A binder for this site on the DUF4760 domain-containing protein from Photorhabdus faced a mixed chemical problem. The largely helical surface placed aromatic and aliphatic side chains beside charged ones, so a partner had to cover greasy patches without burying charges unpaired.

The target sequence was: MHESGRSFRSYVYDEDLTEDLTEENVEDRRRIHYFLNFFERVSVNVKNNIYDECMLKEVLYSTAVKNFEIVEPFIKALREKFNSQTYYQEYEWLARKWQKDPLKINRK

The starting binder, a nanobody, was: QVQLVESGGGVVQAGGSLRLSCAASGSSIKRYFSAWYRQAPGNVRRLVAAITRNGKSTNYEDSVRGRFTISRDNAENTVSLQMNSLKPEDTAIYYCNVFRFTSSPFELETSWGQGTQVTVSS

The predicted pose of the binder on its target:
């Protein structure tokens, strides 16, 4: 991880995290970092057929898709701040793929 | 568990102004990030404006920058969106959102309001 222990300065909320280094703000930075990196790693492994996409979708569909809506502004802010469009592109790919092909409930 | 109620929507002529308000109850929103989203018919819900927990930093969708102002009052437990110079393309259902990170890496604690309709005619 390239910014272990440091503020991720391209967040939309960068000043909140960097100006106010309270224990809560440092912990929030770690949580967003962990969250985004987790879904990016999952997405890469789905794309490369390392993980079973069908099984993962049954477990992670709601979390991945619903949370993407909430965290997308952070991702966009990261891309703008660092002038790089590749940040978390694989999570975006997976989230949008699953948006177009929702988890089905017709199991029986 | 935070409950959110939006108010202030309605019908207004192009060039007009509206102020949306989001009243939170159940818990303080002091530790939550806050945002307004909007959804036009047939489209996905999109971010309009976001504000940090302490209110010091804001971000806006490009099409509303300079016209809309997000604010929060942690003592009154409210989030607001002042919308000036309204255009027909601003017509949408506007949603208030709060969220915070939890100790679970896969879960955000989040709440949405029911939405308030804004219609800009001309």
């Amino acid at each position: 991880m390239h910014e272990s222990g440091r503020s991720f300065r391209s967040y939309v909320y960068d000043e909140d995290l960097t100006e106010d280094l309270t224990e809560e703000n440092v912990e929030d930075r770690r949580r967003i970092h962990y969250f985004l990196n987790f879904f990016e790693r999952v997405s890469v492994n789905v794309k490369n057929n390392i993980y079973d996409e069908c099984m993962l979708k049954e477990v992670l569909y709601s979390t991945a898709v619903k949370n993407f809506e909430i965290v997308e502004p952070f991702i966009k802010a990261l891309r703008e701040k660092f002038n790089s469009q590749t940040y978390y592109q694989e999570y975006e790919w997976l989230a949008r793929k699953w948006q177009k092909d929702p988890l089905k409930i017709n199991r029986k | 568990q935070v409950q959110l109620v939006e108010s202030g929507g309605g019908v207004v002529q192009a060039g007009g102004s509206l102020r949306l308000s989001c009243a939170a109850s159940g818990s303080s929103i002091k530790r939550y990030f806050s945002a307004w989203y909007r959804q036009a018919p047939g489209n996905v819900r999109r971010l309009v404006a976001a504000i940090t927990r302490n209110g010091k930093s804001t971000n806006y969708e490009d099409s509303v920058r300079g016209r809309f102002t997000i604010s929060r009052d942690n003592a009154e437990n409210t989030v607001s969106l002042q919308m000036n110079s309204l255009k027909p393309e601003d017509t949408a259902i506007y949603y208030c959102n709060v969220f915070r990170f939890t100790s679970s890496p896969f879960e955000l604690e989040t709440s949405w309001g029911q939405g308030t309709q804004v219609t800009v005619s001309s």

Residues are numbered sequentially along each chain, with no antibody numbering scheme. All structures and all effects on binding came from computation, and none from experiment.

At the start, the binder's CDR3 loop lay across the target's helices, CDR1 and CDR2 met aromatic and acidic residues, and the framework reached target Glu69, Ile70 and Pro73. This design served as the current lead until a variant improved on it.

The first mutation was Ile51 to Ser, at a CDR2 residue with no lasting hold on the target. The variant was predicted to bind about as well as the current lead and was not kept. Ser51 found no partner either, but the binder moved, trading contacts with target Tyr13 for ones with Tyr11. The two placements appeared similarly acceptable.

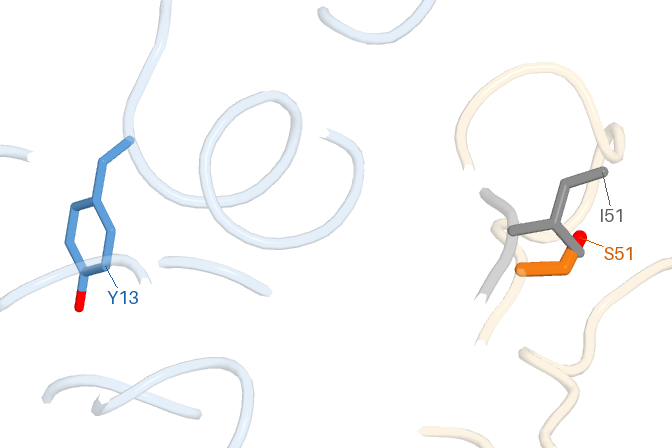
Ile51 to Ser near target Tyr13, with the old side chain gray, the new one orange and target residues blue. Here and below, any dashes link polar atoms that lie close in one sampled model; the text counts only contacts that most of the models share.

Ala50 to Arg in CDR2 was paired with Phe99 to Leu in CDR3. Ala50 had rested against target Tyr13, and Phe99 against Ile70 and Phe74. With both applied, predicted binding was greatly reduced, and no reliable complex emerged. A long, charged arginine may not have fitted where a methyl group had sat, or leucine may have covered the hydrophobic patch poorly.

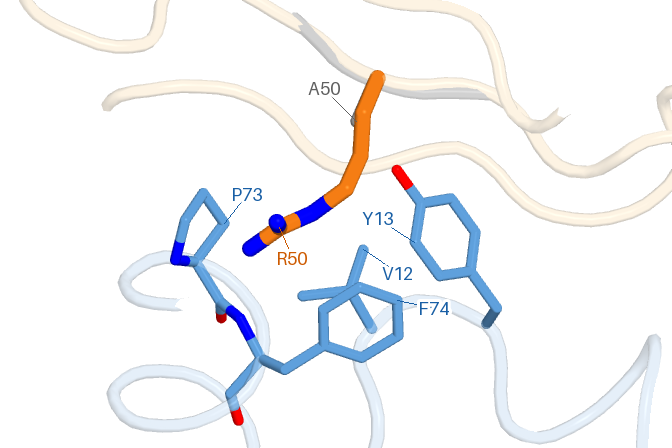
Ala50 to Arg, overlaid on the lead's pose, with target Val12, Tyr13, Pro73 and Phe74.

Phe99 to Ile came with Phe101 to Trp, also in CDR3. Both rings had touched target Phe74, with Phe99 also on Ile70 and Phe101 on Asp28, Arg31 and Ile32. Computed affinity decreased sharply, and the binder could not be placed with confidence. Shrinking one side chain while enlarging its neighbor plausibly spoiled their joint fit, though either change might have sufficed.

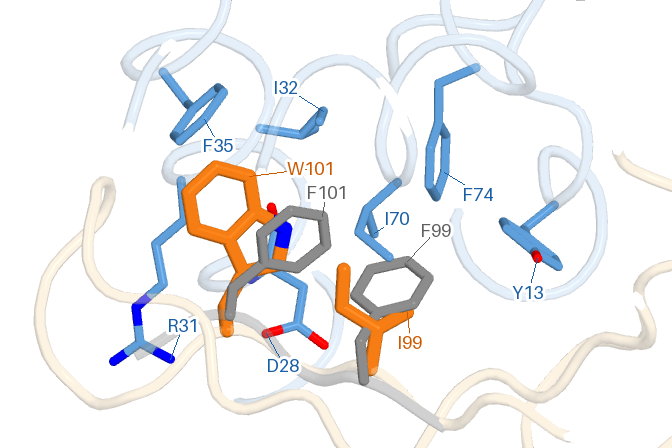
Phe99 to Ile and Phe101 to Trp, overlaid on the lead's pose, with target Arg31, Ile32, Ile70 and Phe74.

Phe101 to Leu changed that second ring alone, at its seat among target Asp28, Arg31, Ile32 and Phe74. Modelled binding stayed about where it was, and the lead was unchanged. Leucine lost Phe74 but kept the rest, suggesting that a smaller hydrophobic group could do the job in this setting.

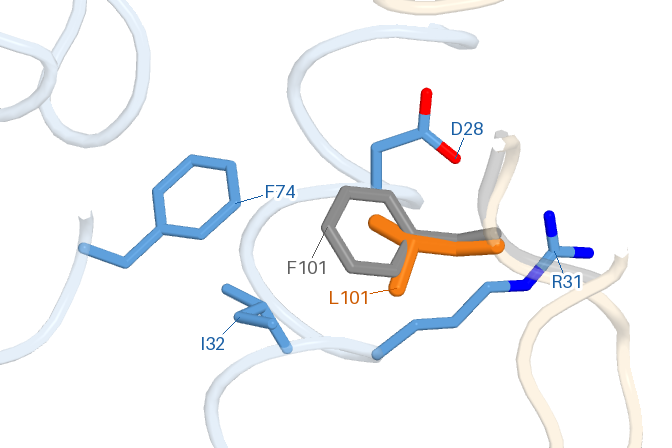
Phe101 to Leu beside target Asp28, Arg31, Ile32 and Phe74.

Arg53 to Met was combined with Phe101 to Tyr. In CDR2, Arg53 had formed salt bridges with target Asp16 and Asp28 and a hydrogen bond with Asn25, while Phe101 lay by Arg31 and Ile32. The variant was expected to bind far less tightly and gave no dependable structure. Methionine could not pair with the acids, and tyrosine brought a hydroxyl to a partly greasy site, so either could have been responsible.

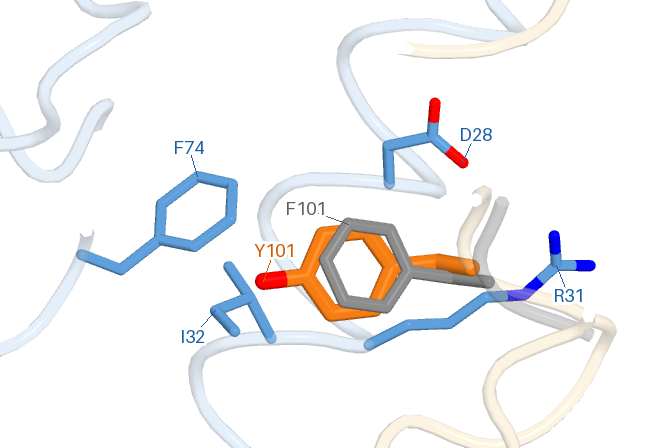
Phe101 to Tyr, overlaid on the lead's pose, with target Asp28, Arg31, Ile32 and Phe74.

Arg53 to Tyr and Phe99 to Gly altered the partner of target Asp16 and Asp28 and the ring covering Ile70 and Phe74. Binding was predicted to be much reduced, with no trustworthy arrangement of the chains. The pair removed both a positive charge and a whole hydrophobic side chain, and their costs could not be separated.

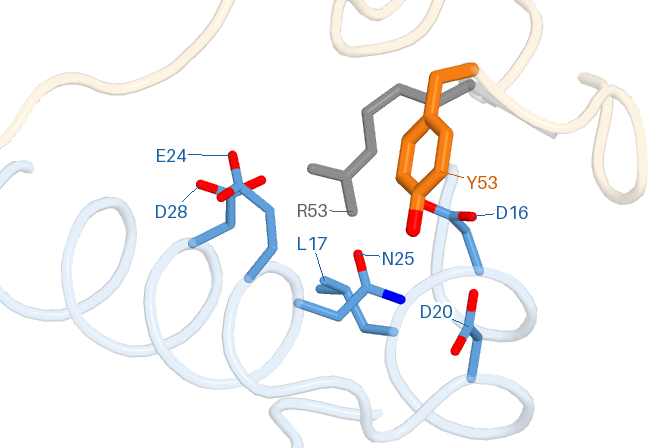
Arg53 to Tyr, overlaid on the lead's pose, with target Asp16, Glu24, Asn25 and Asp28.

Ser57 to Ala in CDR2 accompanied Pro105 to Gly in CDR3. The serine had hydrogen-bonded to target Glu15, and the proline had leaned on Tyr34. Predicted affinity was roughly maintained, and the lead stood. Ala57 made no persistent contact, Gly105 only grazed Tyr34 and Phe35, and the binder slid away from Tyr13. Neither original contact seemed essential.

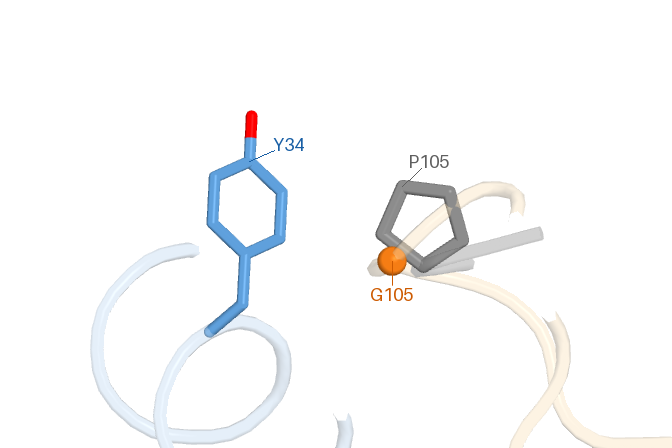
Pro105 to Gly beside target Tyr34.

Thr52 to Ile and Thr58 to Tyr both fell in CDR2. Thr52 had touched target Tyr13 and Asp16, whereas Thr58 had no regular partner. Computed binding went up, and this variant became the current lead. Yet Ile52 only brushed Asn25, and Tyr58 held no stable contact. The binder repositioned: its Phe33 left target Tyr13 and gained Asp28, its Arg31 lost a salt bridge to target Glu24, and its Arg53 now paired with Glu24 and Asp28. The contacts did not readily explain the gain, and neither mutation could be credited alone.

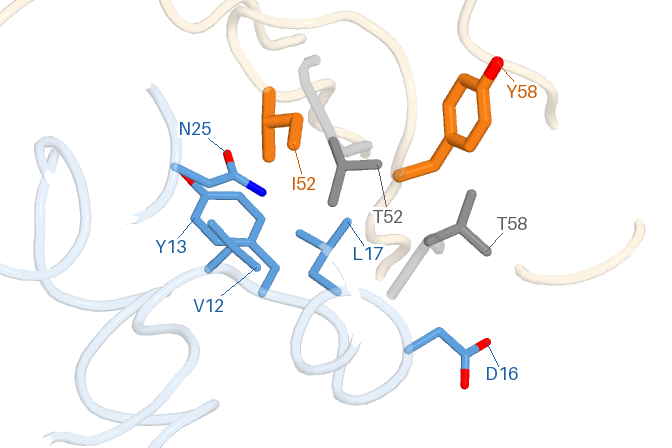
Thr52 to Ile and Thr58 to Tyr with target Val12, Tyr13, Asp16, Leu17 and Asn25.

Ser57 to Thr was tried with Phe106 to Tyr in CDR3. Ser57 now lacked a partner, while Phe106 lay against target Phe38 and made a backbone hydrogen bond to Asn67. The variant was expected to match the current lead and was set aside. Thr57 remained unengaged, and Tyr106 kept Phe38 but lost the hydrogen bond. These conservative changes probably preserved most of the buried surface.

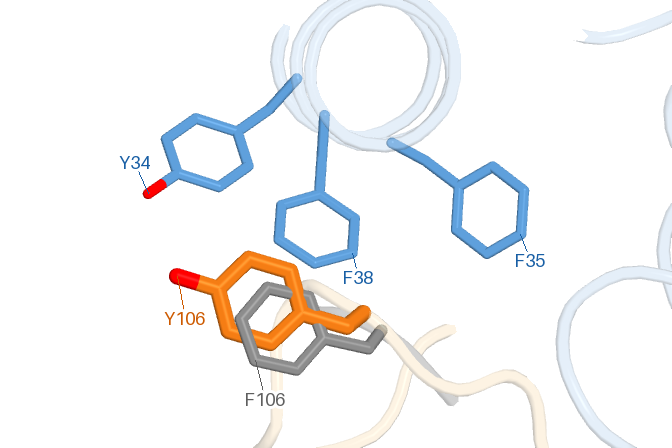
Phe106 to Tyr with target Tyr34, Phe35 and Phe38.

Ser57 to Leu and Phe101 to Met changed the idle serine and the ring that now sat on target Arg31 and Ile32. With these applied, modelled binding was reduced. Leu57 reached target Tyr11, and Met101 kept both of the ring's partners, so the contacts offered no clear cause. Flexible methionine may have filled the space less snugly, but the leucine could not be ruled out.

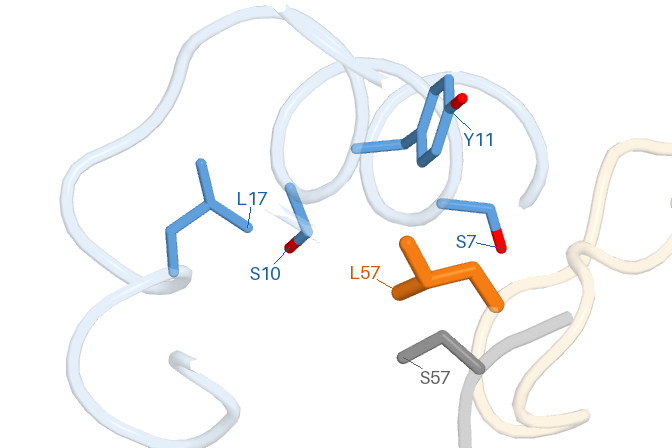
Ser57 to Leu near target Ser7, Ser10, Tyr11 and Leu17.

Glu107 to Trp replaced a CDR3 residue that had only skimmed target Phe35, Thr63 and Asn67. Predicted affinity decreased relative to the current lead. The indole settled against Thr63, and binder Thr110 gained Ile70, so added contact did not mean improvement. A bulky ring may have suited this partly polar spot less well than an acid.

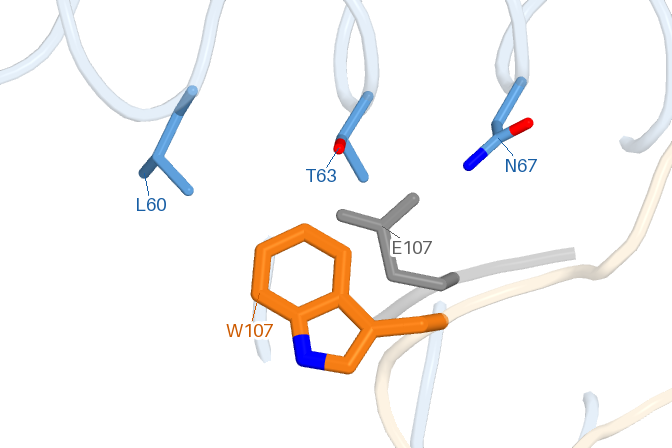
Glu107 to Trp near target Leu60, Thr63 and Asn67.

Ile52 to Thr restored the original residue and came with Arg53 to Pro. Ile52 had made slight contact with target Asn25, and Arg53 had bridged Glu24 and Asp28. Computed binding went down steeply. Thr52 met Phe8 and Tyr11, and Pro53 met Tyr11, but the arginine's salt bridges were gone. Since the starting design had accommodated threonine, the likelier cause was proline, which removed the charge and constrained the backbone.

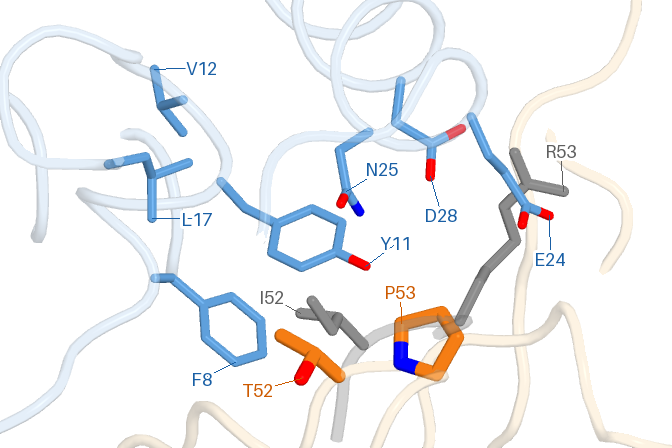
Ile52 to Thr and Arg53 to Pro with target Phe8, Tyr11, Glu24 and Asp28.

Phe101 to Leu and Phe106 to Tyr were then combined, at rings that had touched target Arg31 and Ile32, and Phe38 and Asn67, respectively. The variant was predicted to bind less tightly than the current lead. Leu101 kept its partners and added Asp28, while Tyr106 again lost the backbone bond to Asn67. Each mutation had been tolerated earlier, so small costs may have added up, or leucine may have suited the repositioned binder less well.

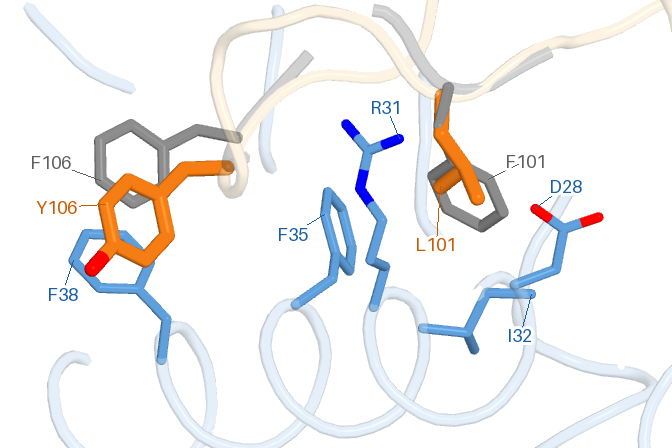
Phe101 to Leu and Phe106 to Tyr with target Asp28, Arg31, Ile32, Phe35 and Phe38.

Ser57 to Tyr was made alone, at the CDR2 serine still out of regular contact with the target. Predicted binding was enhanced, and the variant became the current lead. Tyr57 nestled among target Arg6, Phe8, Ser10, Tyr11, Asp20 and Leu21, and binder Arg46 no longer sat near the like charge of target Lys76. A broad ring with a polar tip plausibly filled this mixed pocket as alanine, threonine and leucine had not.

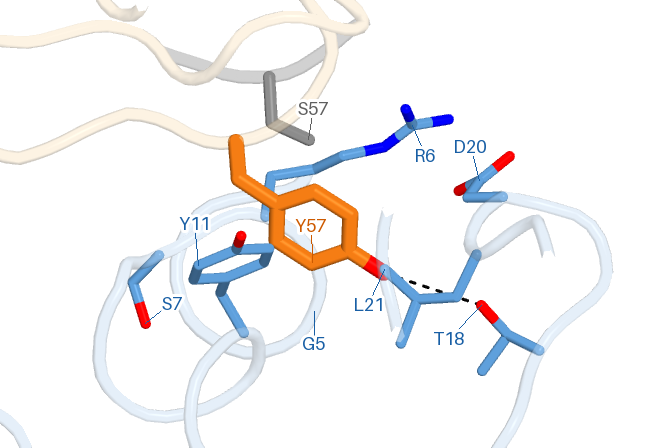
Ser57 to Tyr among target Arg6, Ser7, Tyr11, Asp20 and Leu21.

Ser103 to Asp altered a CDR3 residue at the fringe of target Arg31. Modelled affinity was essentially maintained, and the mutation was not kept. Asp103 formed no lasting contact despite the nearby positive charge, probably because it faced solvent.

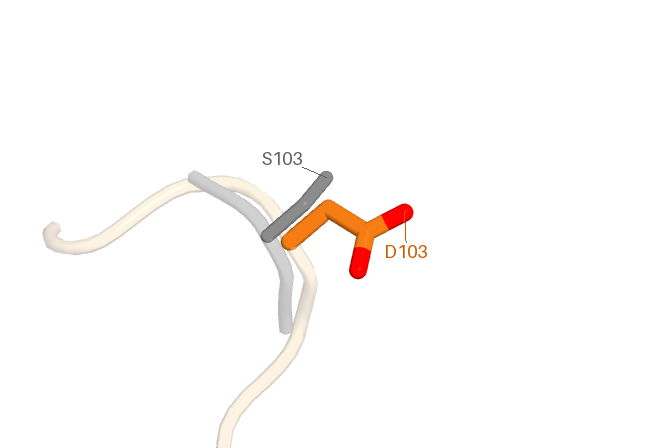
Ser103 to Asp, with no target residue close enough to be drawn.

Ser104 to Asn changed the adjacent residue, which also only grazed target Arg31. Computed binding stayed put, as did the lead. Asparagine kept the same glancing contact, consistent with an exposed position that contributed little.

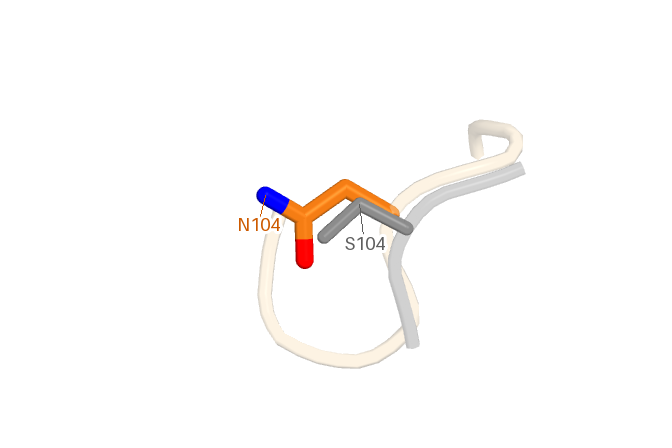
Ser104 to Asn, with no target residue near enough to be shown.

Phe99 to Val was paired with Thr110 to Trp in CDR3. Both old residues had touched target Ile70, and Phe99 also Phe74. The variant was expected to bind far more weakly, and no credible complex was obtained. Valine may have left a cavity, or tryptophan may have crowded Ile70. Every replacement of Phe99 had fared this way, though always alongside another mutation.

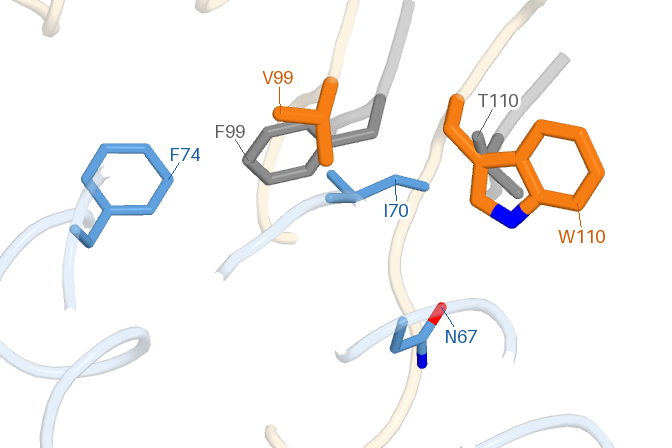
Phe99 to Val and Thr110 to Trp, overlaid on the lead's pose, with target Asn67, Ile70 and Phe74.

Phe33 to His changed a CDR1 ring lodged against target Tyr11, Asp28 and Phe74. With this alone applied, predicted binding was greatly reduced. His33 lost Phe74 and kept only faint contact with Tyr11 and Asp28. The smaller, more polar imidazole was apparently a poor substitute for a phenyl ring between the target's aromatics.

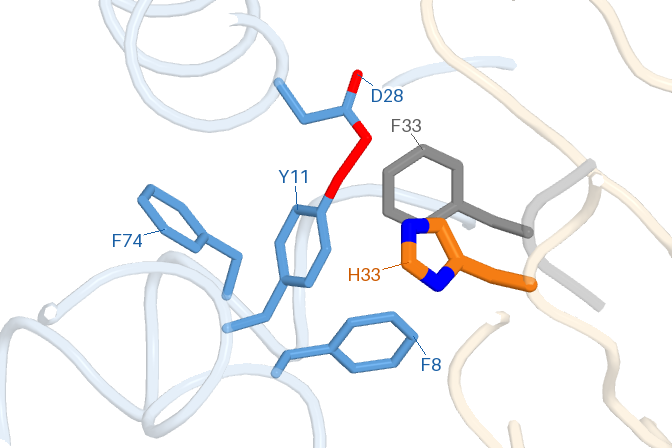
Phe33 to His with target Phe8, Tyr11, Asp28 and Phe74.

Phe106 to Arg replaced the ring then resting on target Tyr34 and Phe38. Computed affinity was about maintained, and the lead did not change. Arg106 lay along Phe38 and Leu60, while binder Phe101 gained Phe35 and Val71. The arginine's aliphatic stem and this local adjustment may have made up for the ring.

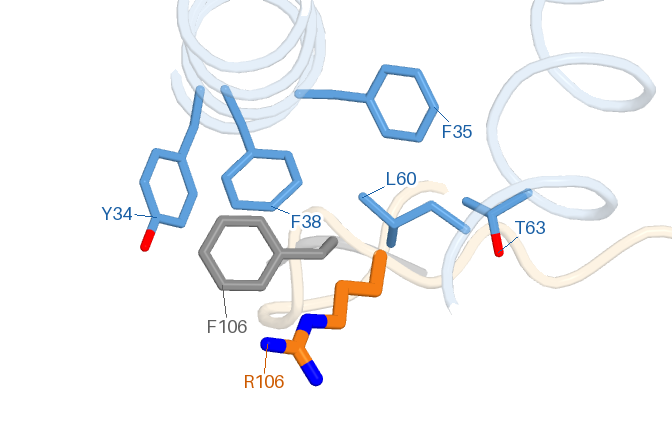
Phe106 to Arg with target Tyr34, Phe35, Phe38, Leu60 and Thr63.

The best design overall carried Thr52 to Ile, Ser57 to Tyr and Thr58 to Tyr, and was predicted, with a confidently modelled interface, to bind far better than the start.

Its sequence was: QVQLVESGGGVVQAGGSLRLSCAASGSSIKRYFSAWYRQAPGNVRRLVAAIIRNGKYYNYEDSVRGRFTISRDNAENTVSLQMNSLKPEDTAIYYCNVFRFTSSPFELETSWGQGTQVTVSS

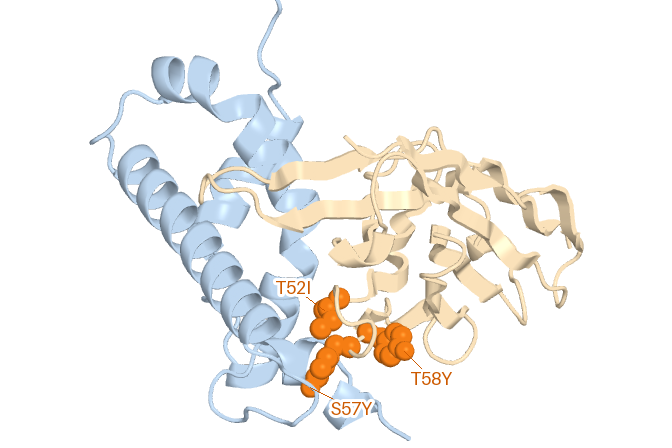
The final complex, with the target pale blue, the binder pale orange and side chains differing from the start as orange spheres.

Taken together, the predictions favored a hydrophobic center, with binder Phe33 against target Tyr11 and Phe74, and Phe99 against Ile70 and Phe74. The evidence was direct for Phe33 and rested on paired mutations for Phe99. Phenylalanine remained the safest choice at binder position 101, over target Arg31 and Ile32, although leucine was tolerated in the starting design. Paired mutations also pointed to keeping the positive charge of binder Arg53 opposite target Glu24 and Asp28.

The clearest single gain came from tyrosine at binder position 57, in the pocket around target Phe8, Tyr11 and Leu21. Beside it in the final model, binder Ile52 lay against target Phe8 and Tyr11, and the backbone of binder Tyr58 hydrogen-bonded to that of Arg6 and Phe8. Binder positions 103 and 104 accepted other small polar residues, and 106 accepted a long side chain that still reached target Phe38. The predictions argued against a polar ring at 33, tryptophan at 107, and combinations that shrank Phe99 or removed the charge at 53.